# A nanobody against the helical face of a PIN domain protein

The chemical problem at this site is that greasy and polar side chains are interleaved. On this PIN domain-containing protein from Paenibacillaceae, a largely helical surface presents leucine, isoleucine and valine among arginines, histidines and amides. A binder must cover the hydrocarbon without leaving the polar groups short of partners.

Target sequence: MTRNHSGYLFDSNIVIAILDNDHAAVKLVRQAQEEQRRIFFSTITECEVLSGVKHNQFLIAERLFSPRHMIHVDSAVSRKAASMQSEQRSKGRKIKTPDALIIATASTANLVLVSRDSDMNFVTNEYGMTLLKI

Starting nanobody (VHH): QVQLVESGGGLVQAGDSLRLSCAASGLTYSTYYLGWFRQAPGREREFVASIFLILGDTYGTDSVKGRFAISRDNAKNTMYLQMNSLKPEDTAVYYCAALRGDYNLRDWDYWGQGTQVTVSS

In silico complex, binder last:
């Protein structure tokens, strides 16, 4: 299946990179806008970022997480994450629940998962997902 | 450091369209808002529209909804205000402004000199 104009789901390390004005992260966002690709964040990512930012970054982080960019965790996502965790555990891979929920969100919404975390490489081969690493 | 230069104002007839430009330089962060304000004679300055540069989200005041559209050209660091179906009530000096996204939204930090838009009947 060919996917044109797929949106992005950014995880926490990408959002932190944006807050730090990282050149690669900013370039990716600009390219997404030029290609008319939507950018999304999981509410899991919102929690991780807002709990970890310095006080002087809190307001701008909140502004990045405007409702039009947020995807909530619902029961369908939770069940998908649980299935992935169970399957991967049987293969000796332990996936933390926050990561499993983010992966399941991207899978359920047919989004490109964007991350700097090399521990997510399995999603491409095992779940047919697209992973973009920067 | 931040400099904002408006252009594109002028005299037009009611019903016409006009596009304003704001050339921005010195933006050291990706998380600025750029926006348009206007001030008619004898009235307070009012917000028209803005764009959050990093994500491209746009916001606009109700009185111009459906008639004005804010956009930007990333390659030129230029913001535009497309004004369609202009009315005499749109007559004002239009100002470009910039605000860092980590600042209070009430106090926009940087302002251009303004460009006059006059809409005659």
């Amino acid at each position: 299946m060919t996917r044109n104009h797929s949106g992005y789901l950014f995880d926490s390390n990408i959002v932190i990179a944006i807050l730090d004005n990282d050149h690669a992260a900013v370039k990716l966002v600009r390219q997404a806008q030029e290609e008319q690709r939507r950018i999304f964040f999981s509410t899991i990512t919102e929690c991780e970022v807002l709990s970890g930012v310095k006080h002087n970054q809190f307001l701008i982080a909140e502004r990045l997480f405007s409702p039009r960019h947020m995807i909530h965790v619902d029961s369908a996502v939770s069940r998908k994450a649980a299935s992935m965790q169970s399957e991967q555990r049987s293969k000796g891979r332990k996936i933390k629940t926050p990561d499993a929920l983010i992966i399941a969100t991207a899978s359920t919404a047919n989004l490109v998962l964007v991350s700097r975390d090399s521990d997510m490489n399995f999603v491409t081969n095992e779940y047919g997902m697209t992973l973009l690493k920067i | 450091q931040v400099q904002l230069v408006e252009s594109g104002g002028g005299l037009v007839q009611a019903g016409d369209s006009l596009r304003l430009s704001c050339a921005a330089s010195g933006l050291t962060y990706s998380t600025y808002y750029l926006g348009w304000f206007r001030q008619a004679p004898g009235r307070e300055r009012e917000f028209v529209a803005s764009i959050f540069l990093i994500l491209g989200d746009t916001y606009g005041t109700d009185s111009v909804k459906g008639r004005f559209a804010i956009s930007r050209d990333n390659a030129k660091n230029t913001m535009y205000l497309q004004m369609n179906s202009l009315k005499p009530e749109d007559t004002a000096v239009y100002y470009c402004a910039a605000l860092r996204g980590d600042y209070n939204l009430r106090d926009w930090d940087y302002w251009g000199q303004g460009t006059q838009v006059t809409v005659s009947s």

All structures and binding outcomes here are computed, and none is measured. Numbering runs sequentially along each chain rather than following an antibody scheme. Each variant is built on, and compared with, the current lead, initially the starting design.

## Around the target's R63 and R68

D57W replaces a CDR2 aspartate that forms a salt bridge with the target's R68 and hydrogen bonds to S66 and H69. This binder is predicted to bind much less tightly, and the substitution is dropped. No reliable pose emerges, but a bulky, neutral indole is presumably a poor replacement for a carboxylate among these polar partners.

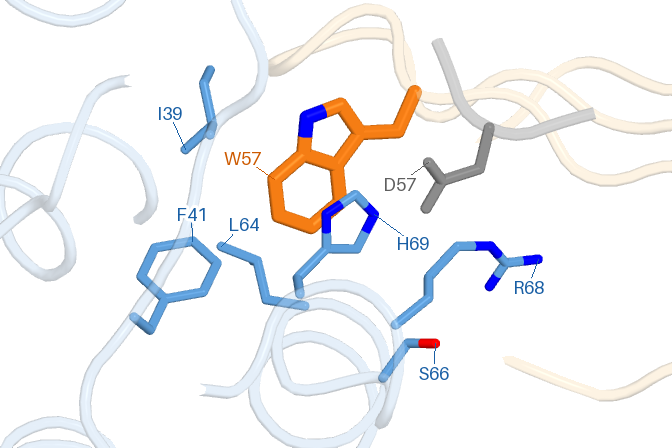
D57W near the target's S66, R68 and H69, with the old side chain gray, the new one orange and target residues blue. These views use one predicted model apiece and draw its polar contacts as dashes; the text counts only contacts that most of the models share.

G101K adds a side chain to a CDR3 glycine whose backbone hydrogen bonds to the target's R63. Predicted binding is weaker, so glycine stays. The complex is too uncertain to read, though a positive charge near that arginine may be unwelcome.

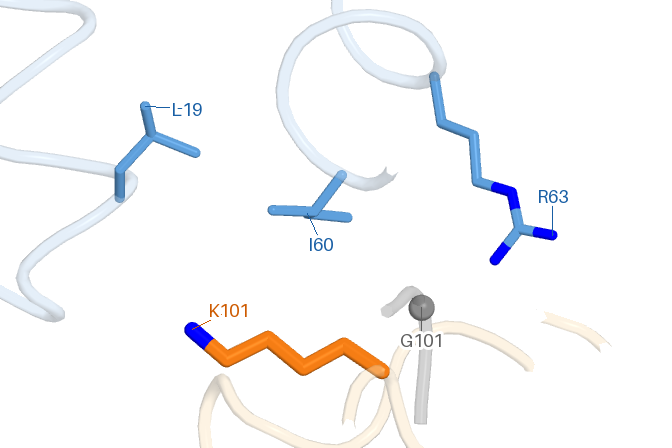
G101K laid onto the earlier pose, with the target's L19, I60 and R63.

F52W enlarges the CDR2 ring that lies against the target's I60, R63 and L64. The modelled outcome is a steep decline, and the variant is set aside. It finds no dependable binding mode, perhaps because indole exceeds the space available.

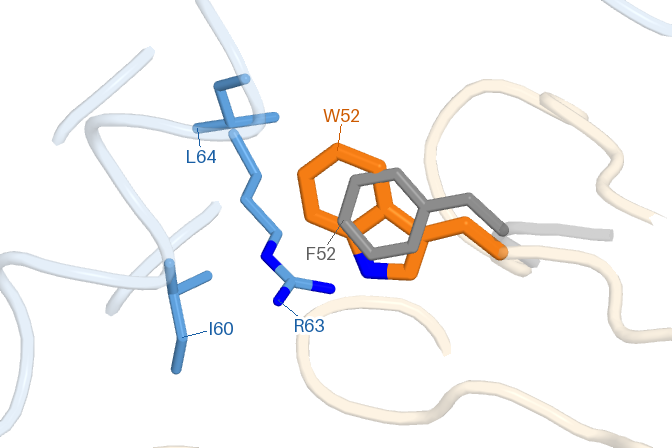
F52W beside the target's I60, R63 and L64.

Y33I exchanges a CDR1 tyrosine resting on the target's R63 for a smaller aliphatic residue. Predicted affinity rises, making this the current lead. Isoleucine only grazes R63, and the binder's D102 loses contact with the target's I60. The contacts do not explain the gain, although removing the ring may relieve crowding.

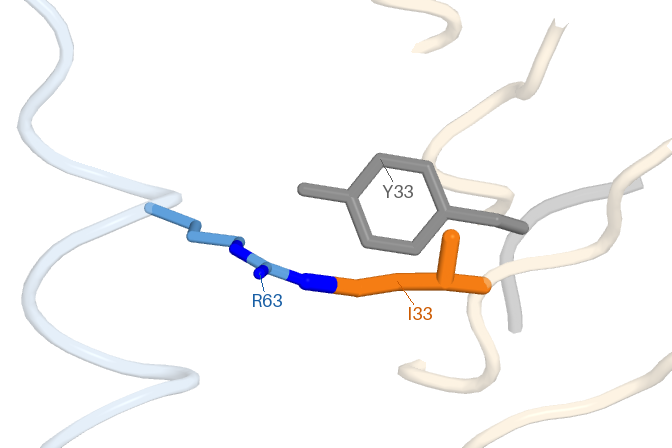
Y33I next to the target's R63.

## CDR3 and neighbouring CDR1 along the target's H55–R63 helix

D102A/Y103T alters adjacent CDR3 residues: in the current lead, D102 leans on the target's N56 and Y103 brushes L59. Introducing the pair increases computed affinity, and both are carried forward. T103 now meets H55, while A102 lightly touches L59. Elsewhere, the binder's I33 reaches I60 and its R100 hydrogen bonds to the L19 backbone, though its R72 loses a hydrogen bond to Q33. Smaller side chains may seat the loop better, but neither substitution can be credited alone.

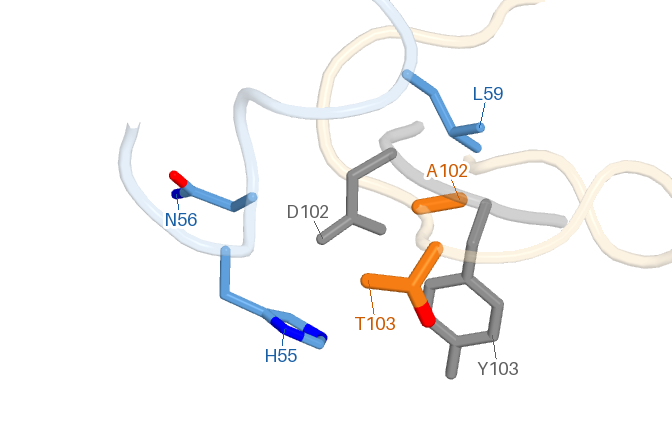
D102A/Y103T with the target's H55, N56 and L59.

G101M revisits the glycine, which now only skims the target's N56. This binder is expected to bind more tightly and becomes the current lead. Methionine settles against N56, and the binder's S50 gains a hydrogen bond to R63, while the bond from R100 to L19 disappears. A flexible, neutral chain seems to add useful surface without lysine's charge, although lysine was tested in a different background.

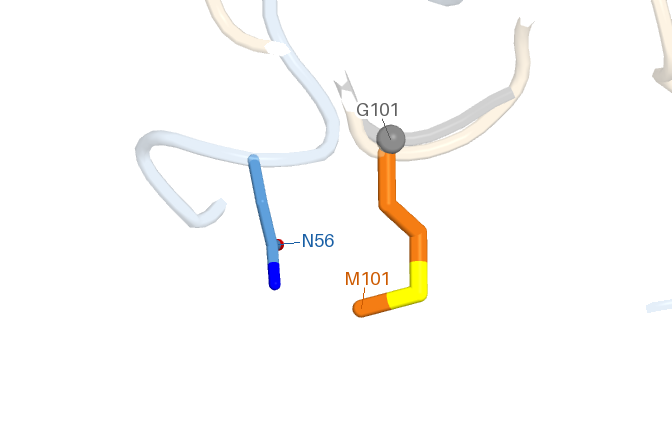
G101M against the target's N56.

I33F restores a ring where isoleucine now contacts the target's I60 and R63. Modelled binding is weaker, so isoleucine is retained. Phenylalanine keeps R63 but not I60, and the pose shifts. The binder's Y29 picks up H23 and V26, and its Y32 picks up I60, but T28 and S30 lose their hydrogen bonds to N21. Taken with the original tyrosine, this suggests that an aromatic ring fits poorly here.

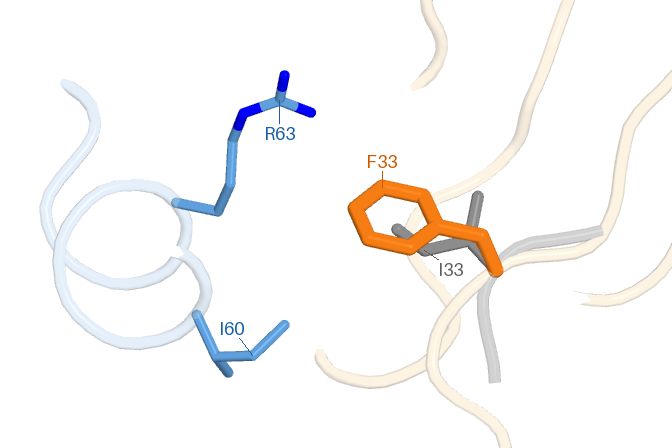
I33F with the target's I60 and R63, the old binder laid onto the new pose.

## The hydrophobic patch and its margins

L55V/L105I makes two leucines beta-branched. The binder's L55 nestles against the target's L64 and H69, with a backbone hydrogen bond to Q33, while its L105 covers L59. The predicted outcome is a sharp decline, and neither is kept. With no trustworthy pose, this variant alone cannot tell us which substitution is responsible.

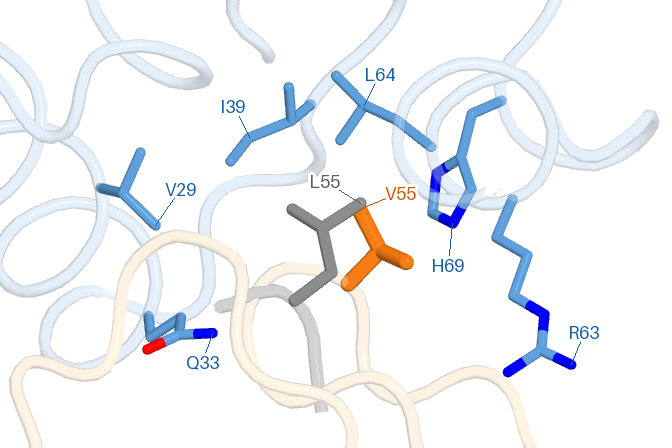
L55V among the target's V29, Q33, L64 and H69.

T28D/L105F changes a CDR1 threonine whose backbone hydrogen bonds to the target's N21, together with the leucine on L59. Predicted affinity falls below the current lead's, and the pair is discarded. D28 still hydrogen bonds to N21, and F105 still covers L59. However, the binder's Y29 contact and S30 backbone bond with N21 vanish, as does D57's packing against H69. Disturbance around N21 is a plausible cause, but the two substitutions cannot be separated.

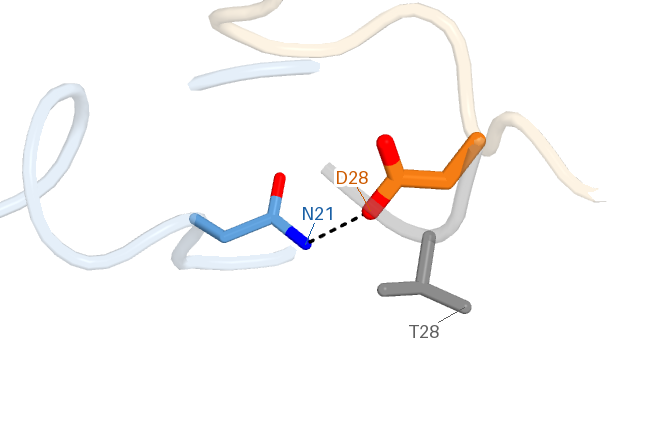
T28D beside the target's N21.

F52W/N104D combines tryptophan at the I60, R63 and L64 patch with an acid replacing a CDR3 asparagine that brushes the target's L59. The pair greatly decreases computed affinity and is not adopted. No credible pose results. Tryptophan's earlier showing could account for this, leaving N104D unjudged.

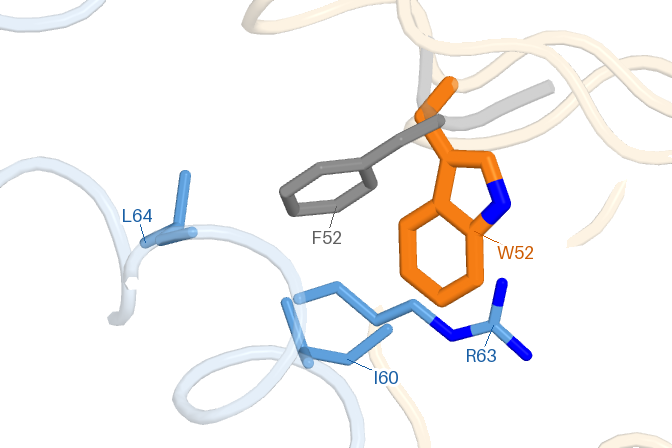
F52W with the target's I60, R63 and L64.

L55I moves the branch point of the leucine on the target's L64 and H69. This binder is predicted to bind less tightly, so leucine remains. Isoleucine preserves those contacts and the backbone bond to Q33, but D57 loses its salt bridge with R68, and the binder's T31 and L99 part from I60 and L59, respectively. Branching near the backbone may nudge the whole interface.

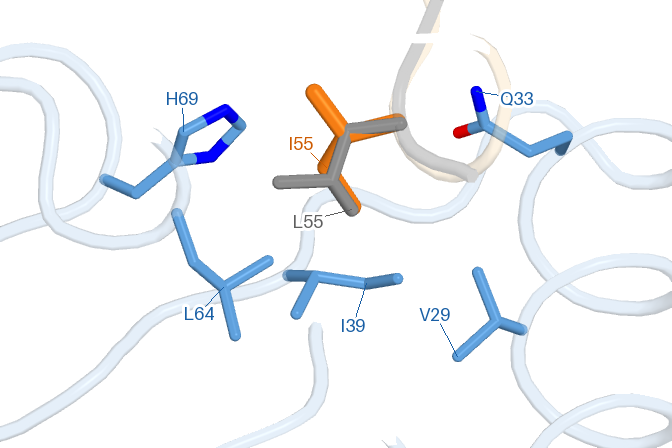
L55I among the target's V29, Q33, L64 and H69.

L55V now shortens that same leucine with no accompanying change. Predicted binding is far weaker, with no convincing pose, and the current lead stands. Valine alone could therefore explain the L55V/L105I result. Leucine, isoleucine and valine fare progressively worse, suggesting that both reach and branching matter.

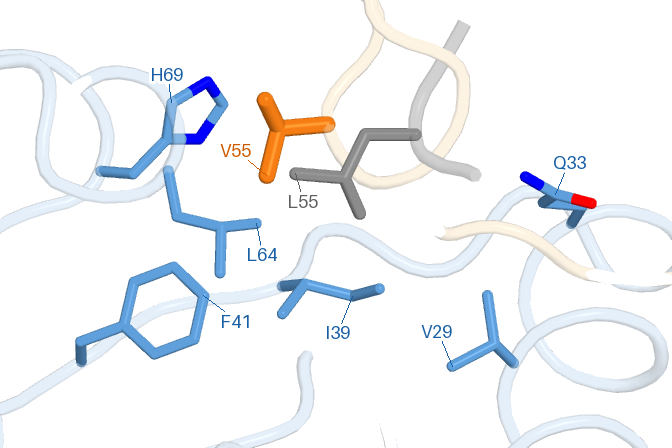
L55V with the target's V29, Q33, L64 and H69.

## Around the target's I60 and N21

Y32F removes the hydroxyl from a CDR1 tyrosine with no persistent target contact. The modelled outcome is a large decline, so tyrosine stays. Phenylalanine makes no lasting contact either, yet the binder's L99 comes away from the target's L59 and I60. Direct contacts cannot explain this; the hydroxyl may help organize the binder's own loops.

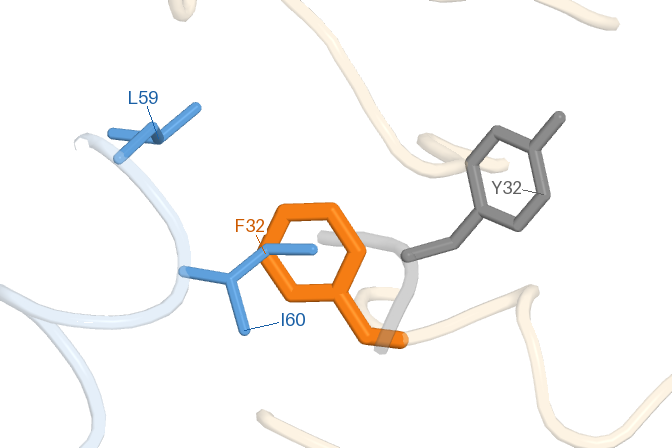
Y32F with the target's L59 and I60.

F52L puts an aliphatic side chain in place of the ring on the target's I60, R63 and L64. Predicted affinity stays about level, and the current lead is retained. Leucine holds R63 and L64 but gives up I60. The binder's R100 regains its bond to the L19 backbone, while D57 loses packing against H69. This position apparently needs moderate hydrophobic bulk rather than aromaticity.

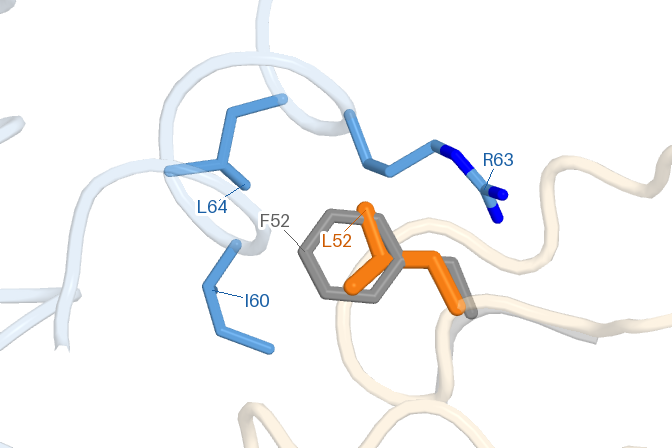
F52L against the target's I60, R63 and L64.

R100D reverses the charge of a CDR3 arginine that only glances off the target's N56 and I60. It sharply decreases computed affinity and is dropped, with no well-defined pose. Such light contacts do not account for the loss, which might reflect electrostatics or loop conformation.

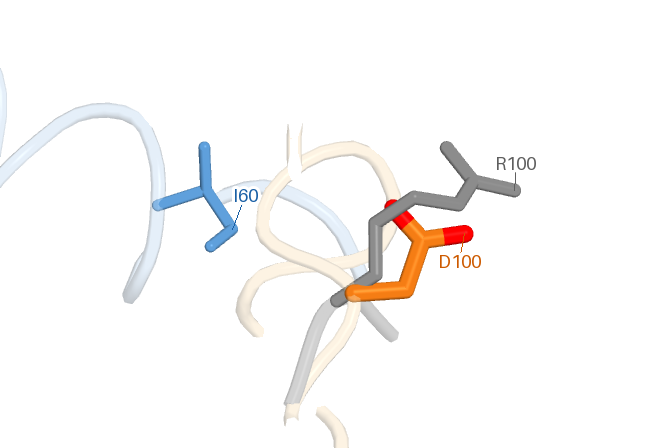
R100D laid onto the earlier pose, near the target's I60.

T31I makes a CDR1 threonine on the target's I18 and I60 larger and fully hydrophobic. This binder is expected to bind less tightly, so threonine is kept. Isoleucine retains those neighbours and adds L19, but the binder's S30 loses a hydrogen bond to N21 and its L99 leaves I60. The extra bulk probably displaces nearby contacts.

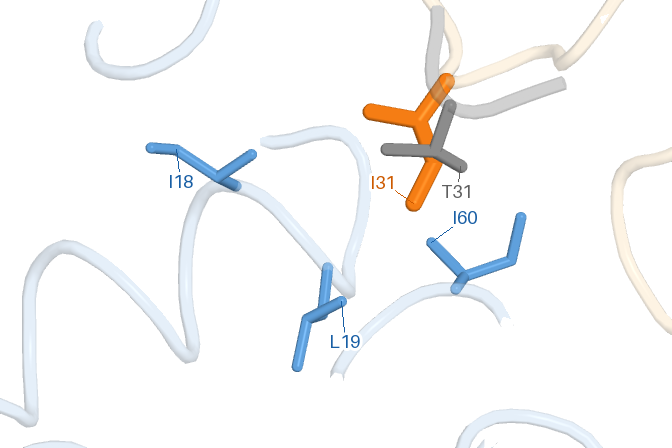
T31I with the target's I18, L19 and I60.

T28F places a ring where threonine's backbone hydrogen bonds to the target's N21. Predicted binding is much weaker, and the substitution is not kept. Phenylalanine finds no stable partner, the binder's Y29 moves from N21 to R30, and S30 loses its hydrogen bonding to N21. R100 regains its bond to L19, evidently without compensating. As with the T28D pair, disruption around N21 looks costly.

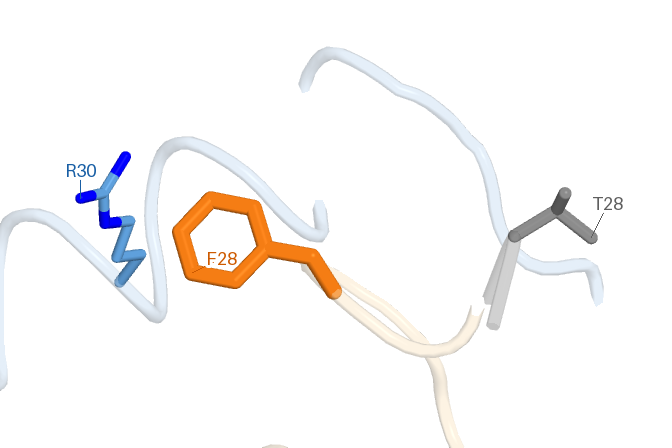
T28F near the target's R30, the old binder laid onto the new pose.

## What this target wants

The best design carries Y33I/G101M/D102A/Y103T. It is predicted to bind far better than the start, with a moderately confident interface.

Final sequence: QVQLVESGGGLVQAGDSLRLSCAASGLTYSTYILGWFRQAPGREREFVASIFLILGDTYGTDSVKGRFAISRDNAKNTMYLQMNSLKPEDTAVYYCAALRMATNLRDWDYWGQGTQVTVSS

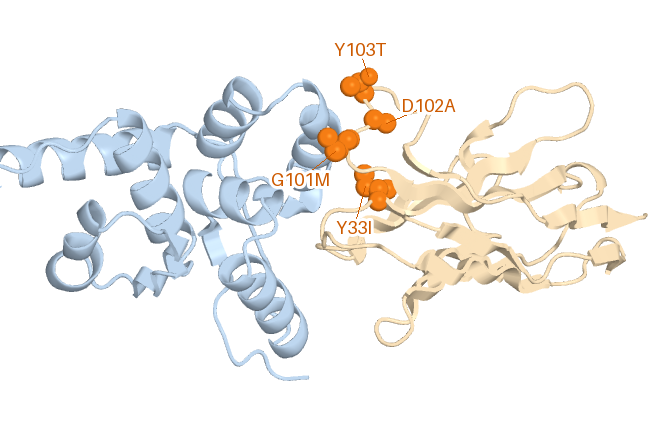
The final complex, with the target pale blue, the binder pale orange and side chains that differ from the start as orange spheres.

The predictions favor a closely fitted hydrophobic centre. On the binder, that means isoleucine at 33 against the target's I60 and R63, phenylalanine or leucine at 52 against R63 and L64, and leucine at 55 against L64 and H69. Along the target's H55–I60 stretch, they favor methionine at 101 and the compact A102/T103 pair, with L99 and L105 covering L59.

At the edges, they favor preserving polar anchors: the binder's D57 for R68 and H69, and its T28 and S30 for N21. Position 31 does better as threonine, and Y32 and R100 are worth keeping despite little direct contact.

The predictions argue against rings at 28 and 33, tryptophan at 52 or 57, beta-branching at 55, an acid at 100 and, at least in the starting loop, lysine at 101. Added hydrophobic bulk appears useful only where the surrounding contacts can stay in register.